Side-chain changes in a nanobody against a DUF5615 domain-containing protein

A histidine projects from a helix of the target, a DUF5615 domain-containing protein, offering a ring that can both pack and form hydrogen bonds. Acidic, amide and nonpolar side chains share the helix, and a tryptophan lies on a nearby strand.

Target sequence: MKFVADENLDRQVVERLRGDGHVVWYVAEMAPGVSDQDVLNLANHEQAVLVTADKDFGELVFRQHLLSPGVILLRLTELLPTVKAEVLARAITGHMKEMAGNFVVVSHRAIRIRQSRT

Starting nanobody: EVQLVESGGGVVQPGGSLRLSCAASGFTFSSYSMYWYRQAAGIERELIASIFESGATFYVDSVKGRFTISRDNSENTMYLQMNSLRAEDTGLYYCAASYNDGSGRLSEYWGQGTLVTVSS

Backbone model:
Amino acid sequence: MKFVADENLDRQVVERLRGDGHVVWYVAEMAPGVSDQDVLNLANHEQAVLVTADKDFGELVFRQHLLSPGVILLRLTELLPTVKAEVLARAITGHMKEMAGNFVVVSHRAIRIRQSRT
Amino acid sequence: EVQLVESGGGVVQPGGSLRLSCAASGFTFSSYSMYWYRQAAGIERELIASIFESGATFYVDSVKGRFTISRDNSENTMYLQMNSLRAEDTGLYYCAASYNDGSGRLSEYWGQGTLVTVSS
């Protein structure tokens, strides 16, 4: 799959996704001056899913239909970065076909999938 | 009619340089994000560099420091300066343009490609 990772995501999460064969655009690796609009335009163009730990940003992007490929919200703040990476990697392996176009919440206990309204 | 026309491809030795151009017409160039893609034989086309409407740039690691993307909105042209070329840079180079209309719909245009061959 293709992902855009928010600048505040742990690098270990990004490195795990790349190691599993996914294409990841990590905002922390982009030049200064790249805006949220620039990131969303790239993500839509490449059909990349947004991965973020920012609940308010993720909800805004999804509710306003700013990103057609969908959103993954990580609710894993208390975990070590390598454990976060493992939890996300397992969630993607188990639910890859269900993630496109949807709002997916990944927590330690569960994966919840909300479909986009048409 | 929308057109994206690449030029500047050719044969060059390793360590050499080439400058690619992408001439655009038929749309409001300054409103679009612009991209360079590369396709090696038998491989899927890959994004290598972007220049956004804002002028901000992004490069993949394999070209960072060697390639420079730029745009001239007055000439409706995007460029890719390729320095320190390697054999693995051989491939068909495409320009692309995209615009998001604020509803999540994309307008996308692609060029036909220009061939770059790096060989000793």

Every structure and binding outcome here comes from computational prediction, not measurement. Residues are numbered sequentially along each chain, without an antibody numbering scheme.

At the start, that histidine, His45, is surrounded by the binder's Tyr35, Tyr37, Ser98, Glu108 and Trp110. In the binder's CDR2 loop, Phe52 rests against target Val34, Asp38 and Leu42, and Phe58 against target Trp25 and Met30. All changes are made in the binder.

1. Q: Can the A56G, E108D mutant out-bind the starting design in prediction? A: No, it ties. Losing the CDR2 methyl group at position 56 removes most of the contact with target Val34. In CDR3, the shorter Asp108 keeps the hydrogen bond to target His45 but gives up the packing. Those nonpolar contacts seem dispensable, and the start remains the best design so far.

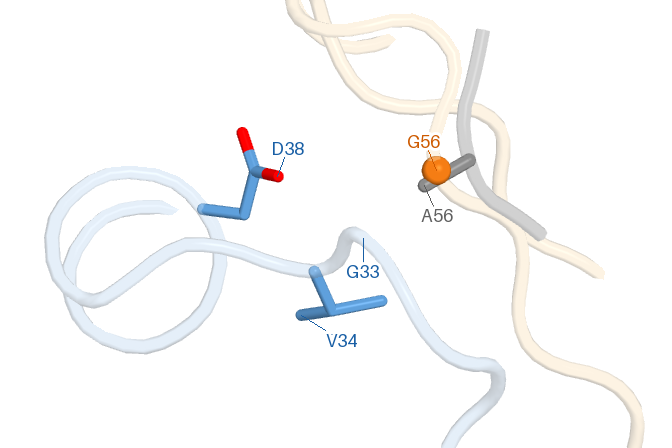
A56G beside target Gly33, Val34 and Asp38, with the old side chain gray, the new orange and target residues blue. Only one of the repeated predictions is pictured each time, with dashes for its possible hydrogen bonds; the description keeps to bonds found in a majority of the models.

2. Q: Is A96V with G104P predicted to outperform the start? A: No, it underperforms. In CDR3, Ala96 only grazes target His45, and Gly104 target His65. The mutant cannot be placed reliably on the target. Valine adds bulk and proline restricts the backbone, so either might disturb the loop.

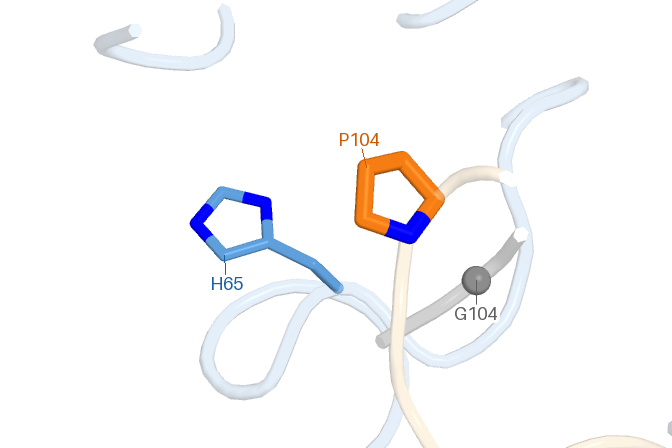
G104P near target His65.

3. Q: Does L106I with E108Y retain, exceed or fall short of the start's predicted binding? A: It falls short. In CDR3, Leu106 lies against target Asn44, and Glu108 hydrogen-bonds to target His45. The new contacts are uncertain, but exchanging an acid for a large ring, or moving the leucine's branch toward the backbone, may spoil the fit.

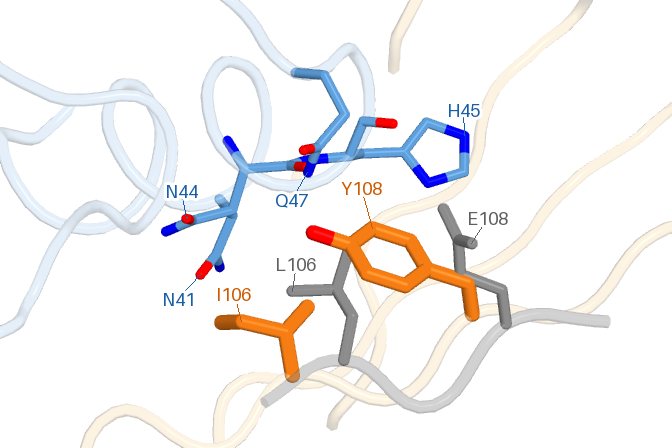
E108Y and L106I with target Asn41, Asn44 and His45.

4. Q: Do F52Y and T57D strengthen the binder's modelled hold? A: No, it becomes far weaker. In CDR2, Phe52 covers target Val34, Asp38 and Leu42, while Thr57 skims target Ala31 and Val34. No dependable complex emerges. The tyrosine hydroxyl may be hard to bury, though the new charge could also matter.

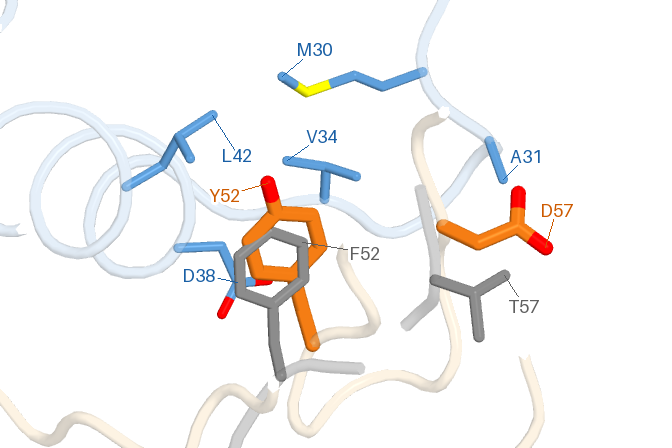
F52Y and T57D with target Ala31, Val34, Asp38 and Leu42.

5. Q: Can F52Y paired with T57N out-bind the start in prediction? A: No, it falls far short. Again the binder's placement is unresolved. Asparagine is neutral, so a charge at position 57 is not needed for the loss. Suspicion shifts toward Tyr52, although both mutants also give up Thr57.

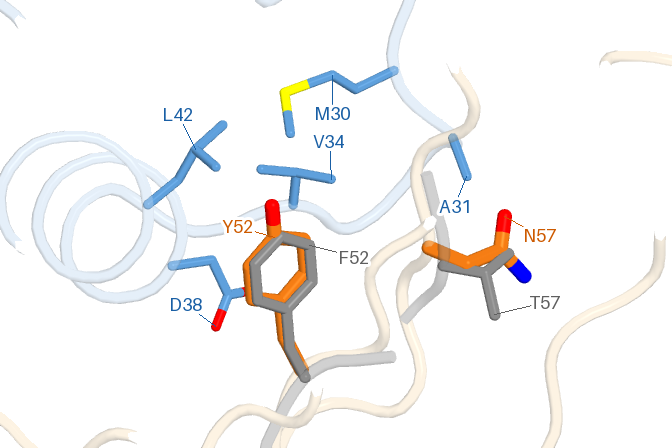
F52Y and T57N with target Ala31, Val34, Asp38 and Leu42.

6. Q: Is it fair to expect S33L with A56L to outperform the start? A: No, its predicted binding is worse. Ser33 in CDR1 brushes target Asn41, and Ala56 sits against target Val34. Leucine may be too large for one or both spaces, but there is no trustworthy arrangement to inspect.

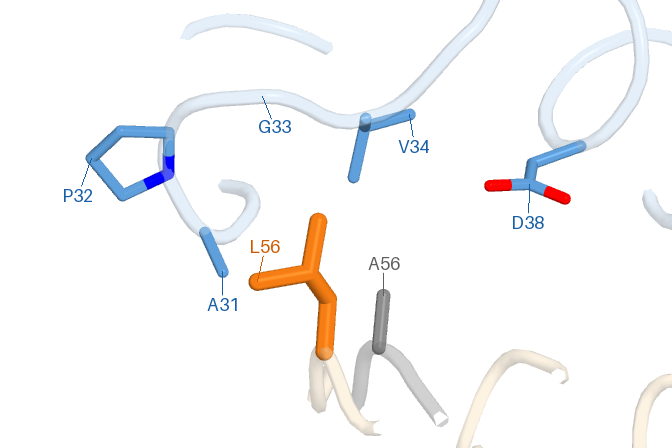
A56L near target Gly33, Val34 and Asp38.

7. Q: Does S98V with N100S retain, exceed or fall short of the start's computed binding? A: It retains it. In CDR3, Val98 leans on target His45 as the serine does. Position 100 trades faint contacts with target Asn41, Asn44 and Leu66 for faint ones with Gln37 and Asn41. Little is gained or lost, and neither change is kept.

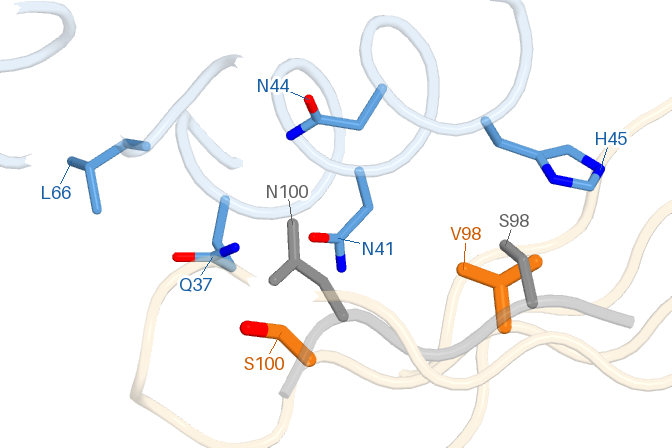
N100S and S98V with target Gln37, Asn41, Asn44 and His45.

8. Q: Do S50F and S98F tighten the predicted grip? A: No, it weakens. Ser50 in CDR2 just reaches target Leu42, and Ser98 already abuts target His45. The mutant finds no convincing placement, perhaps because one or both rings overfill the room a serine leaves.

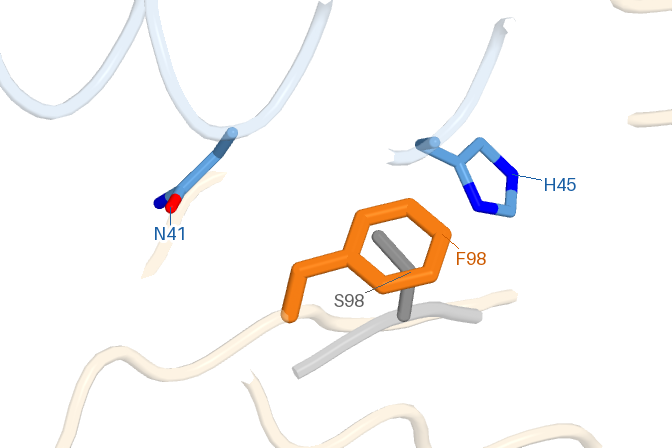
S98F beside target Asn41 and His45.

9. Q: Can S33Q with L106H beat the start's predicted binding? A: No, it falls far short. The changes lengthen a small residue near target Asn41 and put a polar ring where leucine meets target Asn44. Crowding or lost packing is plausible, but the modelled complex is too uncertain to tell.

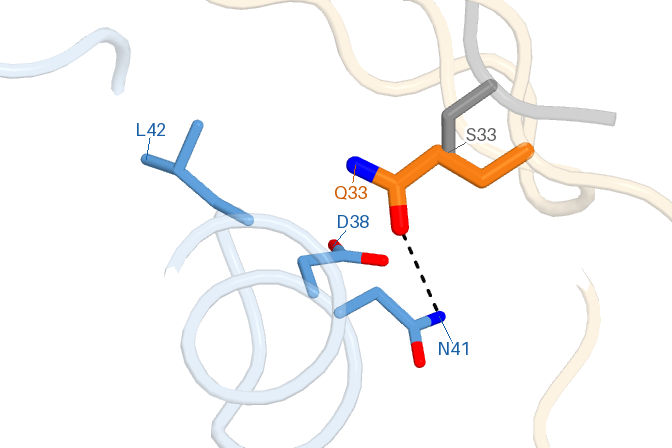
S33Q with target Asp38, Asn41 and Leu42.

10. Q: Is F52N with A56F predicted to outperform the start? A: No, it underperforms badly. The ring covering target Val34, Asp38 and Leu42 disappears, and another replaces the alanine beside Val34. No reliable binding geometry results, suggesting that an aromatic at position 56 cannot stand in for Phe52.

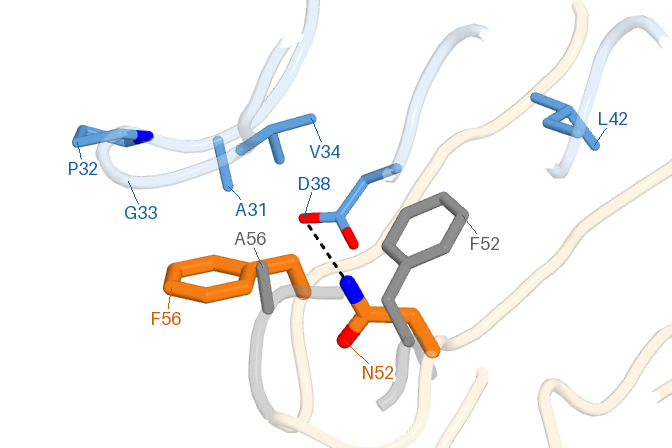
A56F and F52N with target Val34, Asp38 and Leu42.

11. Q: Does F58M with G102S retain, exceed or fall short of the start's predicted binding? A: It far exceeds it. Met58 meets target Trp25 and Met30 as phenylalanine does, and Ser102 in CDR3 grazes target Leu66, where glycine has no steady partner. Elsewhere, binder Ser33 and the Ser98 backbone gain hydrogen bonds to target Asn41, and binder Val60 reaches Trp25. A flexible side chain at 58 may let the surfaces settle together, though neither change is tested alone. This becomes the best design so far.

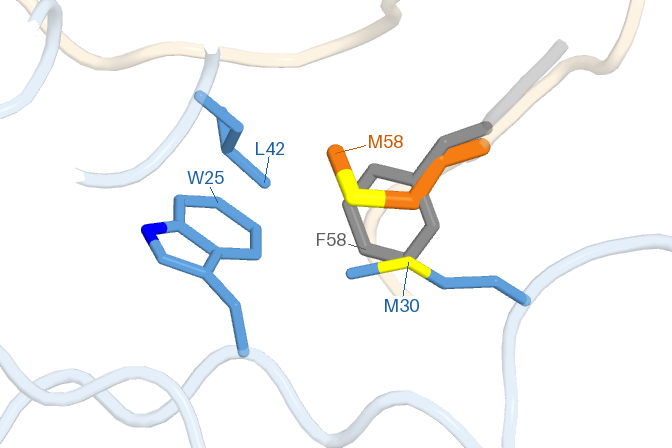
F58M with target Trp25, Met30 and Leu42.

12. Q: Do F52Y and N100D strengthen this new design's modelled hold? A: No, it becomes far weaker. Phe52 loses its place to tyrosine, and Asn100, now resting on target Asn44, becomes an acid facing a helix that already carries acids. The new contacts cannot be trusted, but F52Y has now accompanied large losses with three different partners.

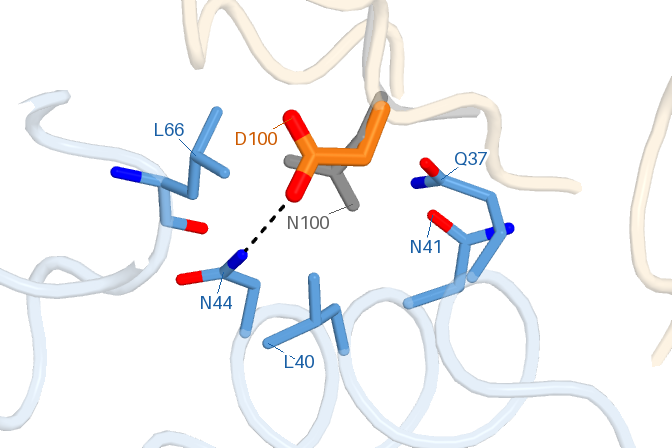
N100D with target Gln37, Leu40, Asn41 and Asn44.

13. Q: Can S50L with E53S out-bind the best design so far in prediction? A: Yes, it can. Where Ser50 hardly reaches target Leu42, Leu50 packs against target Trp25. Position 53, also in CDR2, stays at the fringe of target Asp38 but sheds its negative charge. Binder Asn100 gains packing with target Asn41 and a hydrogen bond to Asn44, while binder Ser54 loses its bond to Asp38 and Ala56 its packing with target Val34. Better nonpolar filling or reduced repulsion could explain the gain, and both changes are carried forward.

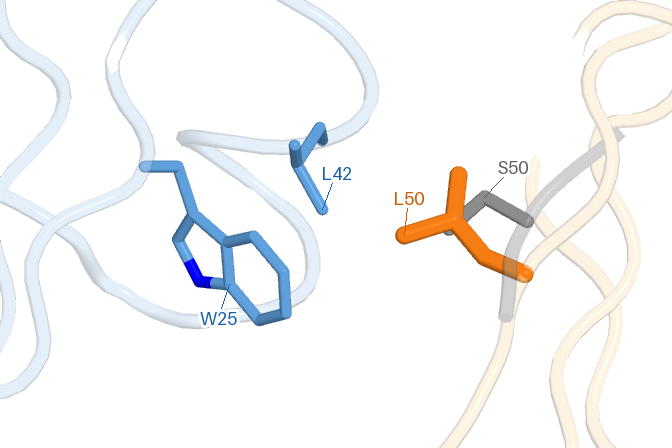
S50L with target Trp25 and Leu42.

14. Q: Is A96L with Y99H expected to outperform the best design so far? A: No, it underperforms by a wide margin. Leu96 presses on target His45, which alanine only grazes, and CDR3 position 99 remains marginal to target Asn41. Hydrogen bonds appear elsewhere, but binder Tyr37 and Leu50 lose their packing with target Glu46 and Trp25, respectively, and the binder's Ser98 backbone releases Asn41. Extra bulk may shift the whole binding face.

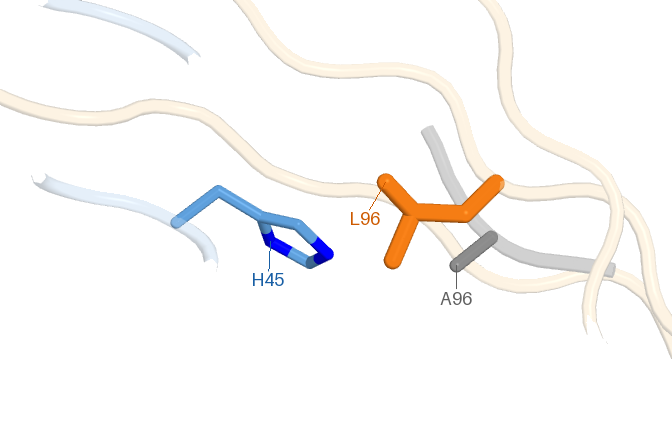
A96L beside target His45.

15. Q: Does S103G with L106Y retain, exceed or fall short of the predicted binding of the best design so far? A: It retains it. Tyr106 keeps leucine's contact with target Asn44 and adds packing and hydrogen bonds with His45. However, Gly103 drops light contacts with target Gln64, His65 and Leu66, and binder Asn100 and Glu108 stop packing against Asn44 and His45, respectively. Gains and losses appear to cancel, and neither change is kept.

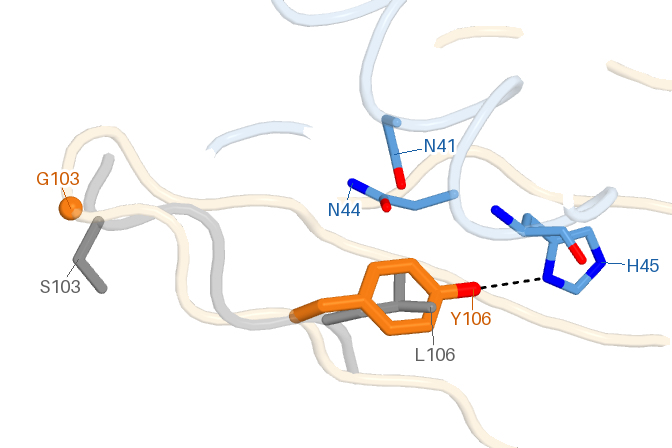
L106Y and S103G with target Asn41, Asn44 and His45.

16. Q: Do A96I and S98T strengthen the computed hold? A: No, it becomes much weaker. Ile96, like alanine, scarcely meets target His45. Thr98 keeps serine's side-chain bond to target Asn41 and its packing with His45, but loses the backbone bond to Asn41. Despite gains elsewhere, binder Tyr37 and Leu50 lose the same packing as in the A96L mutant, which hints that bulk at 96 is the common cause.

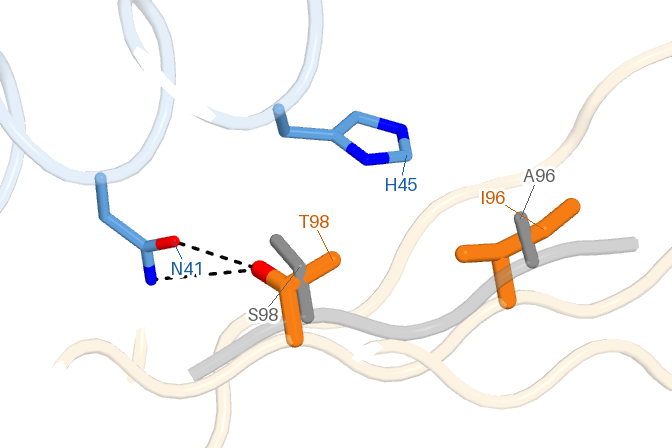
S98T and A96I with target Asn41 and His45.

17. Q: Can S54D with G104L out-bind the best design so far in prediction? A: No, it falls far short. Leu104 turns a glancing contact with target Leu66 into packing. In CDR2, however, Asp54 puts a negative charge close to target Asp38, which serine only brushes. Repulsion is a likely cost, and losing the flexible glycine may add to it.

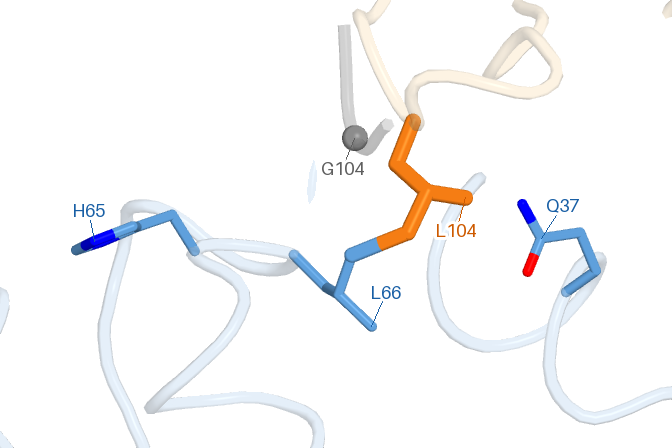
G104L with target Gln37, His65 and Leu66.

18. Q: Is M58I with N100L predicted to outperform the best design so far? A: Yes, it does better. Ile58 preserves the contacts with target Trp25 and Met30. Leu100 keeps the backbone hydrogen bond to target Gln37 and the packing with Asn41, and exchanges asparagine's contacts with target Asn44 for packing against Leu40. That nonpolar pairing may outweigh binder Leu50 slipping off Trp25, though Ile58 could contribute too. Both changes are kept.

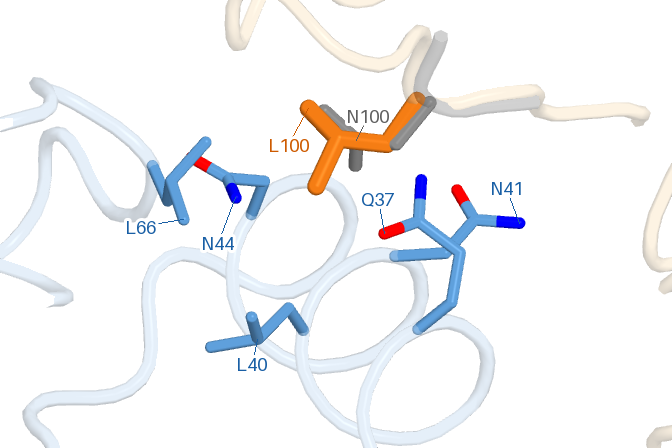
N100L with target Gln37, Leu40, Asn41 and Asn44.

This last mutant is the best overall. It carries S50L, E53S, F58I, N100L and G102S, has a confidently modelled interface, and is predicted to bind far better than the start.

Final nanobody: EVQLVESGGGVVQPGGSLRLSCAASGFTFSSYSMYWYRQAAGIERELIALIFSSGATIYVDSVKGRFTISRDNSENTMYLQMNSLRAEDTGLYYCAASYLDSSGRLSEYWGQGTLVTVSS

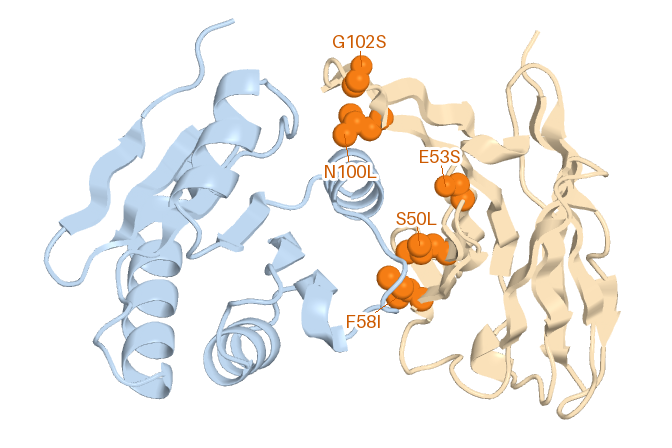
The whole final complex, with the target pale blue, the binder pale orange and side chains that differ from the start as orange spheres.

What does this target want from a binder? The predictions favor enclosing target His45 with binder Tyr35, Ser98 and Trp110, plus hydrogen bonds from Tyr37 and an acid at 108. They favor small polar residues at binder positions 33 and 98 to bond with target Asn41. Around that center they favor nonpolar side chains: binder Phe52 over target Val34, Asp38 and Leu42, binder Leu50 beside Leu42, binder Leu47 and an isoleucine or methionine at 58 against target Trp25, and binder Leu100 and Leu106 against target Leu40 and Asn44, respectively.

The predictions disfavor replacing binder Phe52, even with tyrosine, enlarging Ser33, Ala56 or Ala96, replacing Gly104, and placing an acid beside target Asp38. Because the changes come in pairs, each of these preferences is an inference.